# Designing an antibody Fv against a DUF3791 domain-containing protein

The target was a DUF3791 domain-containing protein from Bacillota: MSQTLQFKVFCIEQYKNKHNMTGAETMKRFKEYGVFNYLGSFFDVLHSTGAKYIVEDIDMFIAARQ

The starting Fv, numbered sequentially along each chain: VH: QVQLQESGPGLVKPSETLSLTCTVSGGSVSIGIYIWGWIRQPPGKGLEWIGSIDHSGSTNYNPSLKSRVTISVDTSKNQFSLKMNSMTAADTAVYYCARLYDLFIGKKGGPPSLTVRYWGQGTLVTVSS VL: QSALTQPPSVSGAPGQRVAISCTGSSALMAGSDGVHWYQQLPRTAPKLLIYGNKHRFSGVPDRFSGSQSGTSASLVITGLQPEDEADYFCQSTDSNTNDLVFGTGTKVTVL

Structure prediction before any mutation:
């Protein structure tokens, strides 16, 4: 499993736990708002961010696209 | 976790140059999605954006200050800096360094929507003889 | 050369509702797609409170809410608490210049 894919899985787990969602719901939301492309395109900078801060980044990313 | 700390002189004489440095810890100034900024606040007054710099060294400055402001990044020290020439009493203020985030990061075209997510604690700079 | 205008002060008793307006040019309001709000407690740095008009930043109580319509944005505090006594600033990005512009600031006093 690539580092990028491992990071995307990590972000799904952290996001779903913060928002009390299922993995399937989280994957649907990430696909809807382009989160997977965001995490992939900026992997080098985002994966060094801590667990708390990456979920906050994803929240702000989604909010701006609603 | 990211922390920002201003350092530099608290007292500057009129007509001289202010030089402030912001030391970044818990992250890197080379992170390509963040923008690094300086904001000031005269005592008892509002907030004024001075300028900002991104990871590539591209700058944007407040037009009212642009002629006397320079912002730079030193990646080897993980710092970014402010120089402001020709200081006067009107420049007495608390100076904050900051990390900005563009809510619209990754979108093609269109203006950014910049938020100031992290602030340093601020450093008072007094301009007096 | 853009400005965001706020009332200089608002006040309310504990438990009351206060609202803070933020008005500006179309470049700051309609074109930017986001007004952000900061709380500044006495002798401290400002901190992010509301972003993108209406989204509470992590840890912000739900008694704080934001909205935007036309050339005006609003921050509302319901159930006003003594610890809400602070300065509040709106902020946006000028869509023409990419400059950061802060509002003139509002002091909230809890009576």

All structures and binding outcomes described here were predicted, and none was measured.

## Around target M60 and A63

The first design made light H55Y in CDR-L2, where the histidine lay against target A63. The prediction was essentially unchanged, and the starting Fv remained the baseline. Tyrosine kept the A63 contact and added a hydrogen bond to target Q66, while heavy T115 reached target M60, all without evident benefit.

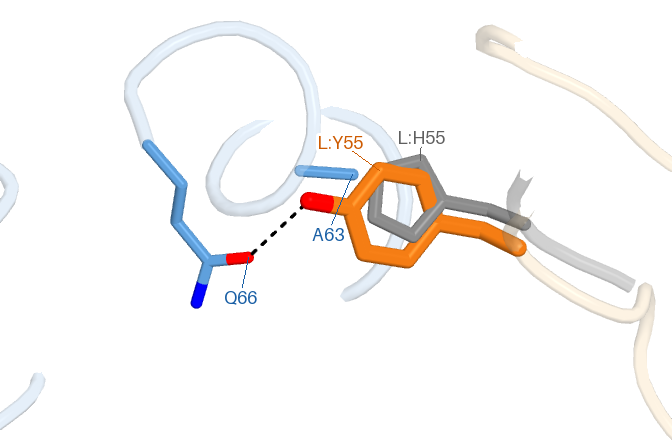
Light H55Y beside target A63 and Q66, with the old side chain gray, the new one orange and target residues blue. Only one of the repeated predictions is pictured each time, with dashes for its possible hydrogen bonds; only those that persist from model to model count as bonds in the text.

Heavy L103M altered a CDR-H3 leucine that touched target M60 and formed a backbone hydrogen bond to target R65. This design came out level with the baseline. Methionine preserved both interactions and reached target A64; elsewhere, heavy R117 settled against target E56 and heavy I33 left target L46.

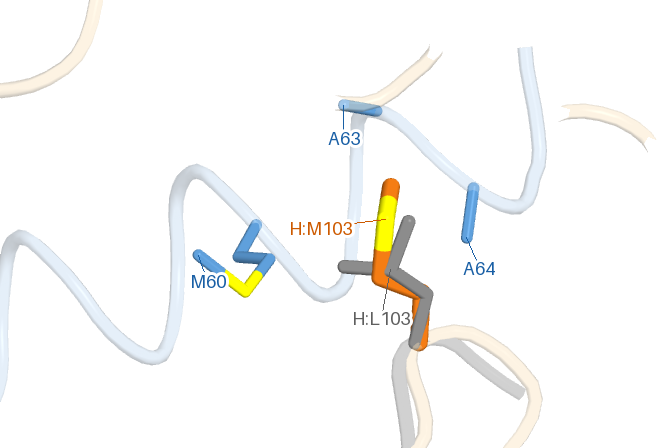
Heavy L103M with target M60, A63 and A64.

Heavy L103A shortened the same leucine beside target M60. The calculation again showed no preference. Alanine lost M60, which heavy T115 picked up, but retained the bond to target R65. A backbone bond needs no particular side chain, which may explain this position's tolerance.

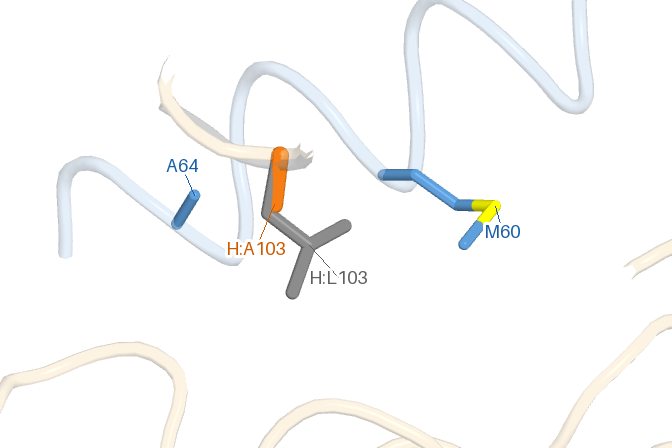
Heavy L103A with target M60 and A64.

Light H55W put a larger ring in place of the histidine on target A63. There was neither a predicted gain nor a loss. Tryptophan covered target A63 and Q66, while heavy T115 met target M60 and heavy R117 leaned on target E56. Extra contact alone was apparently insufficient.

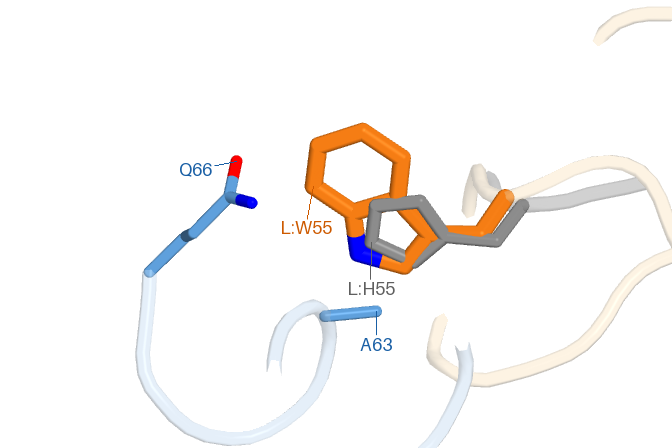
Light H55W beside target A63 and Q66.

Heavy R117P removed a CDR-H3 arginine that formed salt bridges with target E56 and D57, bonded to the target Y53 backbone and touched target M60. The design roughly tied with the baseline in the prediction. Proline made no lasting target contact, but heavy Y118 gained a hydrogen bond to E56 and heavy T115 reached M60, perhaps compensating.

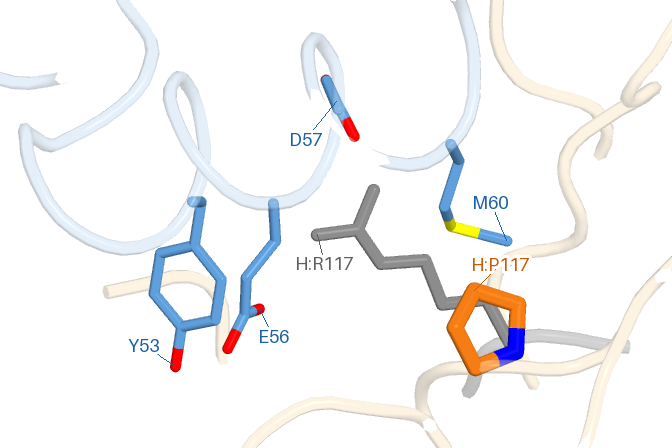
Heavy R117P with target Y53, E56, D57 and M60.

## CDR-H1 and the light-chain contacts

Heavy I33Y changed a CDR-H1 isoleucine nestled against target F42, V45 and L46. It was favored by the calculation and became the baseline. Tyrosine kept F42 and hydrogen-bonded to target Y38, although heavy R117 lost its bonds to target Y53 and D57. A ring bearing a hydroxyl probably suited this mixture of hydrophobic surface and polar groups.

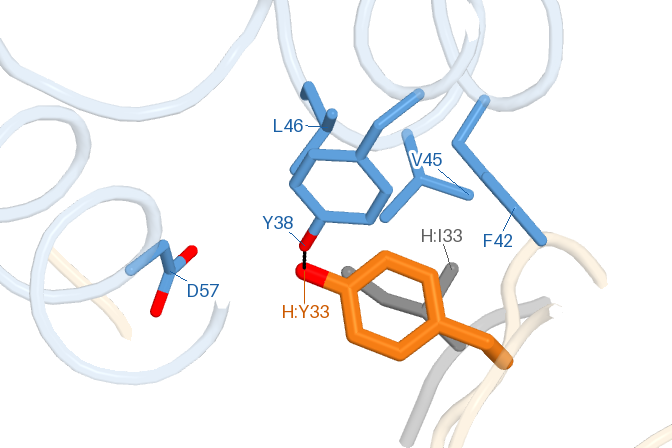
Heavy I33Y among target Y38, F42, V45, L46 and D57.

On this baseline, light H55Y again replaced the histidine touching target A63. This time it came out behind in the prediction. No reliable binding arrangement emerged, so contacts could not explain why the mutation behaved differently alongside heavy Y33.

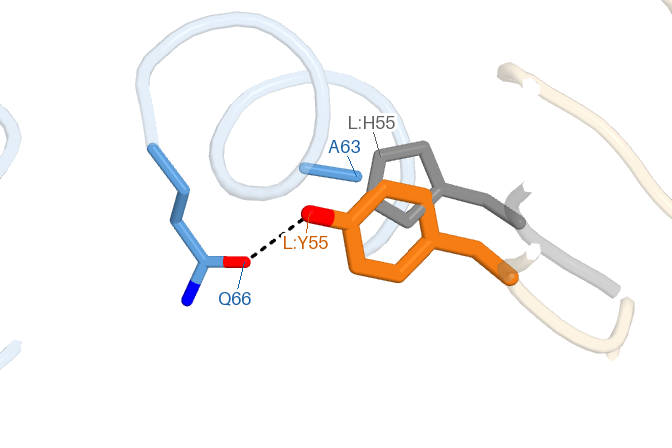
Light H55Y near target A63 and Q66.

Heavy Y34K replaced a CDR-H1 tyrosine that now rested on target V45. The result was a predicted loss, and the complex could not be modelled with confidence. A flexible, charged lysine was plausibly a poor substitute for a ring beside valine.

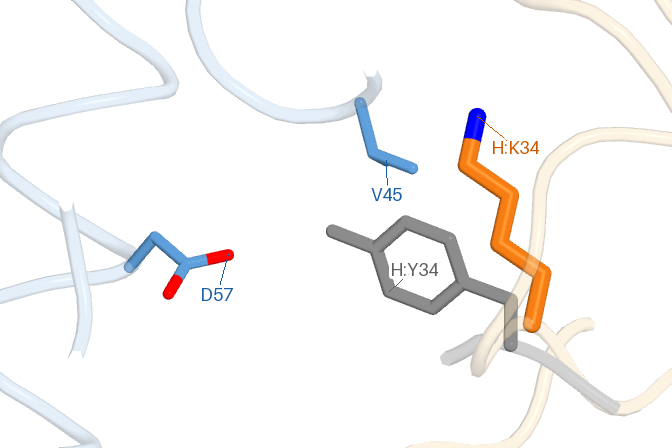
Heavy Y34K with target V45 and D57.

Light Y51N changed a framework tyrosine lying against target M60 and A63. The calculation strongly disfavored it and left the binding geometry uncertain. Small, polar asparagine probably could not cover these nonpolar side chains as the ring had.

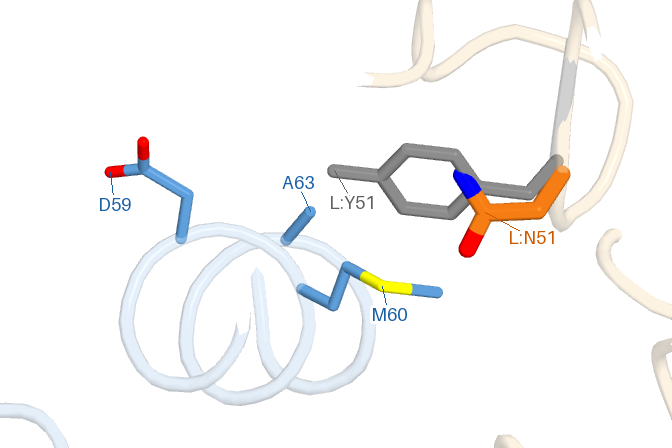
Light Y51N, overlaid on the baseline pose, with target D59, M60 and A63.

## Target E56 and the C-terminal edge

The next design combined heavy R117K+Y118Q with light H55Y+F57L. Heavy R117 had formed a salt bridge with target E56, and heavy Y118 had touched target Y53; light H55 had met target A63, and light F57 target E56 and M60. The combination came out ahead in the prediction and became the baseline.

Heavy K117 kept the salt bridge and touched M60, whereas heavy Q118 had no persistent target partner. Light Y55 held A63 and hydrogen-bonded to target Q66, and light L57 retained only E56. Light S58 exchanged its packing against E56 for a backbone hydrogen bond, while heavy K107 left target R65 and light Y51 left A63. No single mutation could be credited, but the set included light H55Y, which had never helped alone.

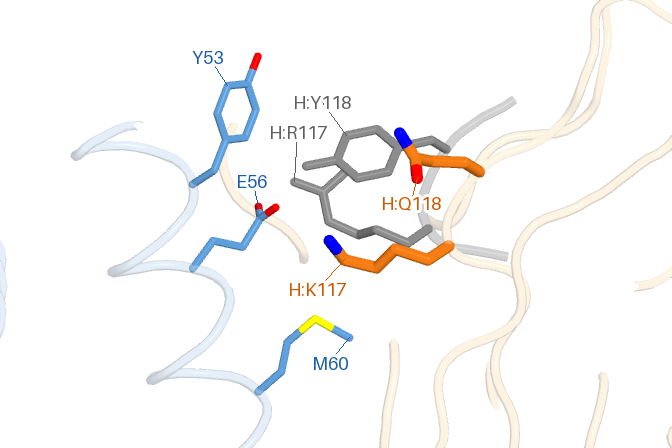
Heavy R117K+Y118Q with target Y53, E56 and M60.

Light Y55L then replaced the tyrosine spanning target A63 and Q66. A large predicted loss followed. Leucine still touched A63, and light S58 regained its packing on target E56, but the Q66 hydrogen bond disappeared. The ring or its hydroxyl seemed to matter in this background, although tyrosine had offered no advantage over histidine earlier.

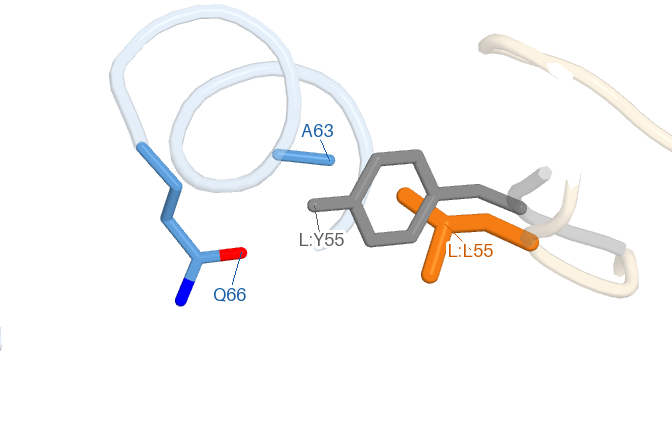
Light Y55L beside target A63 and Q66.

## The aromatic patch around target Y38

Heavy I105N changed a CDR-H3 isoleucine that sat against target Y38, F42 and F61 and made a backbone hydrogen bond to target R65. It fell far behind in the prediction, with no dependable placement on the target. An amide was probably ill suited to this aromatic cluster, since burying it costs hydrogen bonds to water.

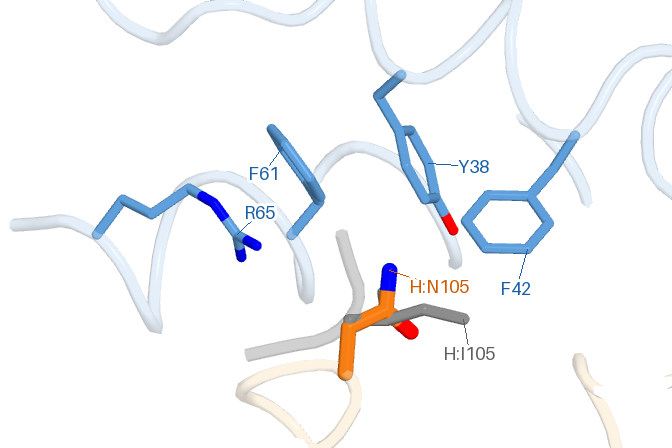
Heavy I105N with target Y38, F42, F61 and R65.

Heavy Y33F+Y101I was next paired with light Y51I+L57N. In the baseline, heavy Y33 touched target Y38, F42, V45 and L46 and hydrogen-bonded to target D57, while heavy Y101 bonded to Y38 and touched target M60. Light Y51 lay on M60, and light L57 on target E56. The design was heavily disfavored by the calculation, and its pose was uncertain. Lost hydroxyls or altered packing could have contributed, but their effects could not be separated.

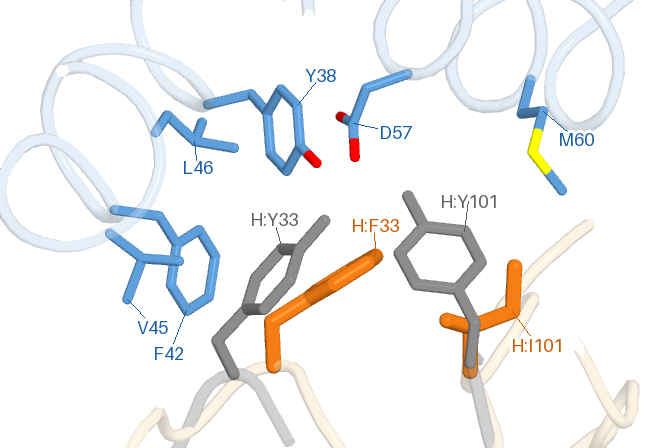
Heavy Y33F+Y101I, overlaid on the baseline pose, with target Y38, F42, V45, L46, D57 and M60.

Heavy Y101H changed only the CDR-H3 tyrosine that bonded to target Y38 and touched target M60. It produced a predicted gain and was carried forward. Histidine merely grazed target Y38, D57 and M60, so the contacts did not explain the gain, though a smaller ring might have eased crowding.

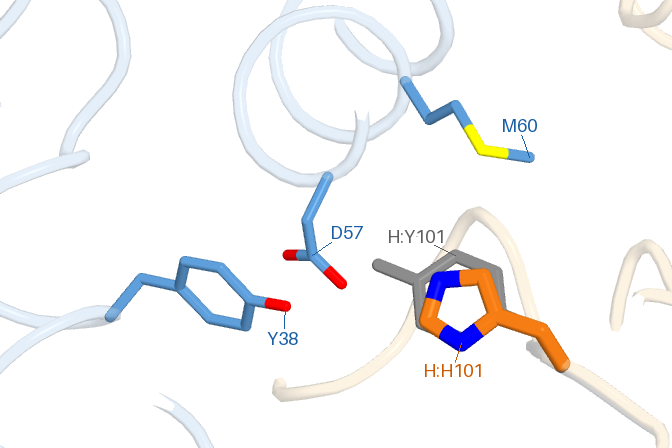
Heavy Y101H near target Y38, D57 and M60.

## The central helix and its flanks

Light D33V replaced a CDR-L1 aspartate with no consistent target contact. The calculation favored this design, making it the baseline. Valine only brushed target A64. Removing a charge near nonpolar surface may have helped, but so faint a contact left the cause unclear.

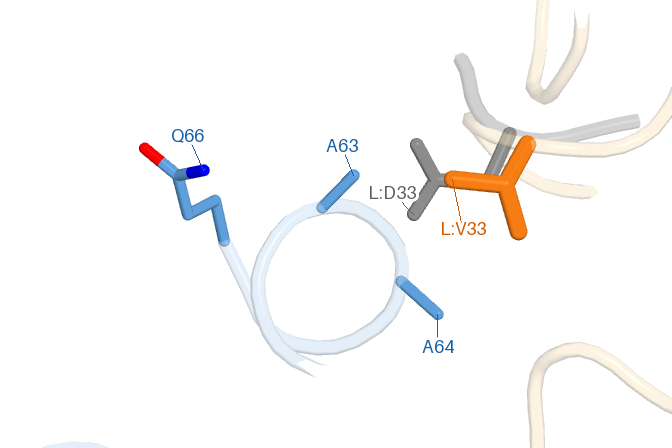
Light D33V near target A63, A64 and Q66.

Another design joined heavy I105Y+T115I to light Y51M+Y55F. Heavy I105 had touched target Y38 and F42 and bonded through the backbone to target R65, while heavy T115 had skimmed target M60. Light Y51 had rested on M60, and light Y55 on target A63. Together the mutations brought a large predicted loss.

Heavy Y105 kept the aromatic contacts and hydrogen-bonded to Y38, but lost the R65 bond. Heavy I115 and light M51 met M60 much as before, light F55 spread across target D59, M60 and A63, and heavy Y33 gained packing and a hydrogen bond with Y38. However, heavy L103 left M60 and heavy F104 left target A64. A disturbed CDR-H3 may have outweighed the additions, though no individual mutation could be blamed.

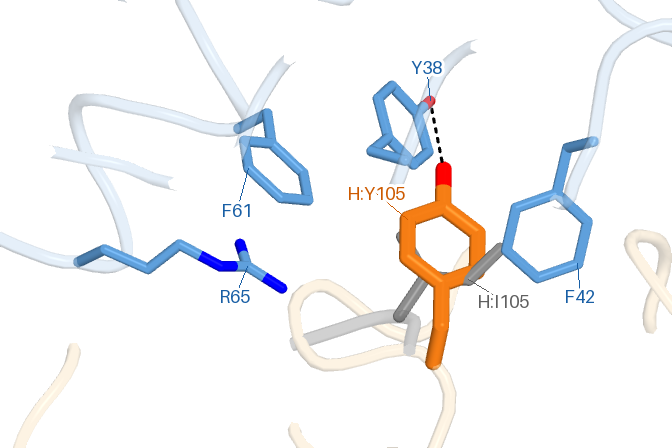
Heavy I105Y with target Y38, F42, F61 and R65.

Heavy Y34L substituted leucine for the tyrosine on target V45. It came out far behind in the prediction. Leucine kept V45, heavy H101 closed on target M60, and heavy K117 gained a salt bridge with target D57. Yet heavy Y33 lost target L46 and its D57 bond, and light S58 lost its bond to target E56. Since lysine had also been disfavored here, the tyrosine may have helped position neighboring heavy Y33.

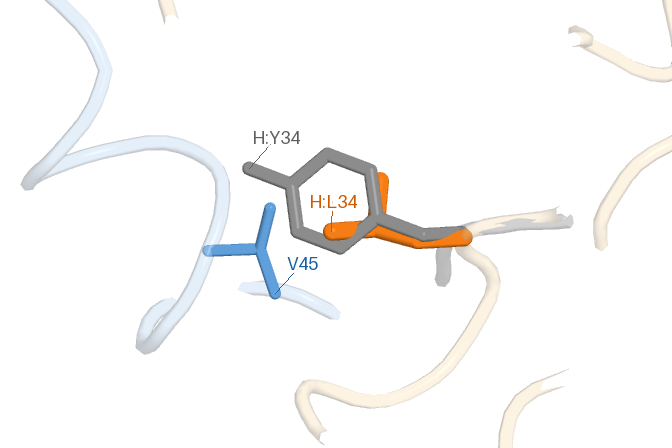
Heavy Y34L beside target V45.

Heavy T115N+K117L was combined with light L57M+S58N. Heavy T115 had grazed target M60, and heavy K117 had touched M60 and formed a salt bridge with target E56. Light L57 had lain against E56, to which light S58 made a backbone hydrogen bond. The calculation strongly disfavored the set and gave no trustworthy pose. Changing the partners of E56 together was a plausible cause; the missing charge alone was less convincing, since heavy R117P had been tolerated in the starting Fv.

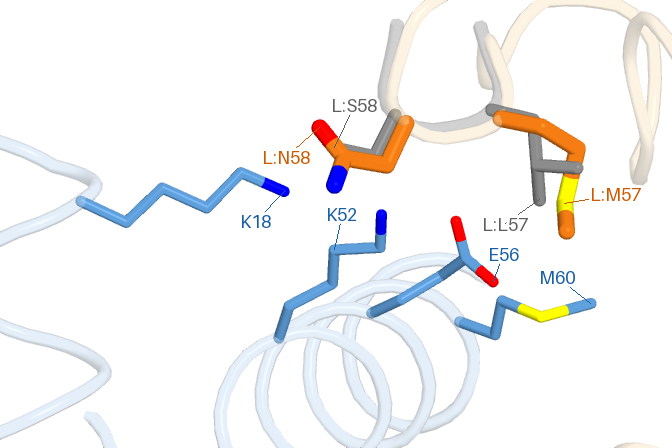
Light L57M+S58N, overlaid on the baseline pose, with target K18, K52, E56 and M60.

## The whole interface

The best design carried heavy I33Y+Y101H+R117K+Y118Q and light D33V+H55Y+F57L, and came out far ahead of the starting Fv in the prediction, with a confidently modelled interface.

Its sequence was: VH: QVQLQESGPGLVKPSETLSLTCTVSGGSVSIGYYIWGWIRQPPGKGLEWIGSIDHSGSTNYNPSLKSRVTISVDTSKNQFSLKMNSMTAADTAVYYCARLHDLFIGKKGGPPSLTVKQWGQGTLVTVSS VL: QSALTQPPSVSGAPGQRVAISCTGSSALMAGSVGVHWYQQLPRTAPKLLIYGNKYRLSGVPDRFSGSQSGTSASLVITGLQPEDEADYFCQSTDSNTNDLVFGTGTKVTVL

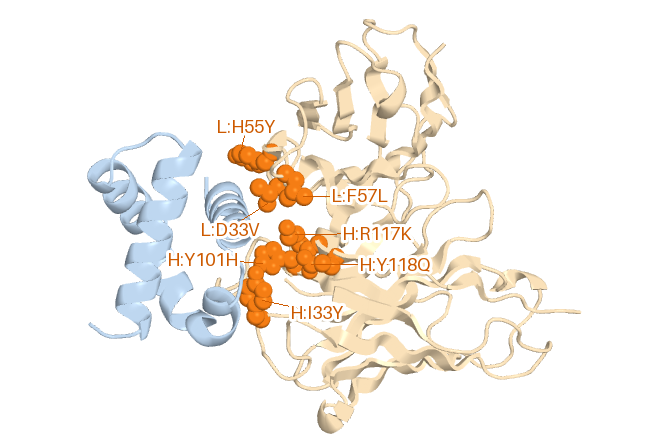
The final complex, with the target pale blue, the binder pale orange and side chains that differ from the start as orange spheres.

The predictions favored a binder that covered the target's hydrophobic Y38, F42, V45 and L46 patch, using tyrosines at heavy 33 and 34 and isoleucine at heavy 105. Heavy Y33 also bonded to target D57, while heavy 103 and 105 made backbone bonds to target R65. Tyrosines at light 51 and, in the later designs, light 55 suited target M60 and A63. Target E56 was met jointly by a positive charge at heavy 117, leucine at light 57 and a backbone bond from light S58. Histidine at heavy 101 and valine at light 33 were preferred despite scant contact.

The changes to avoid, by the same predictions, were asparagine at heavy 105 or light 51, lysine or leucine at heavy 34, leucine at light 55, and wholesale replacement around target E56. Added contacts did not reliably bring a predicted gain, and a mutation's value could shift with the baseline that carried it.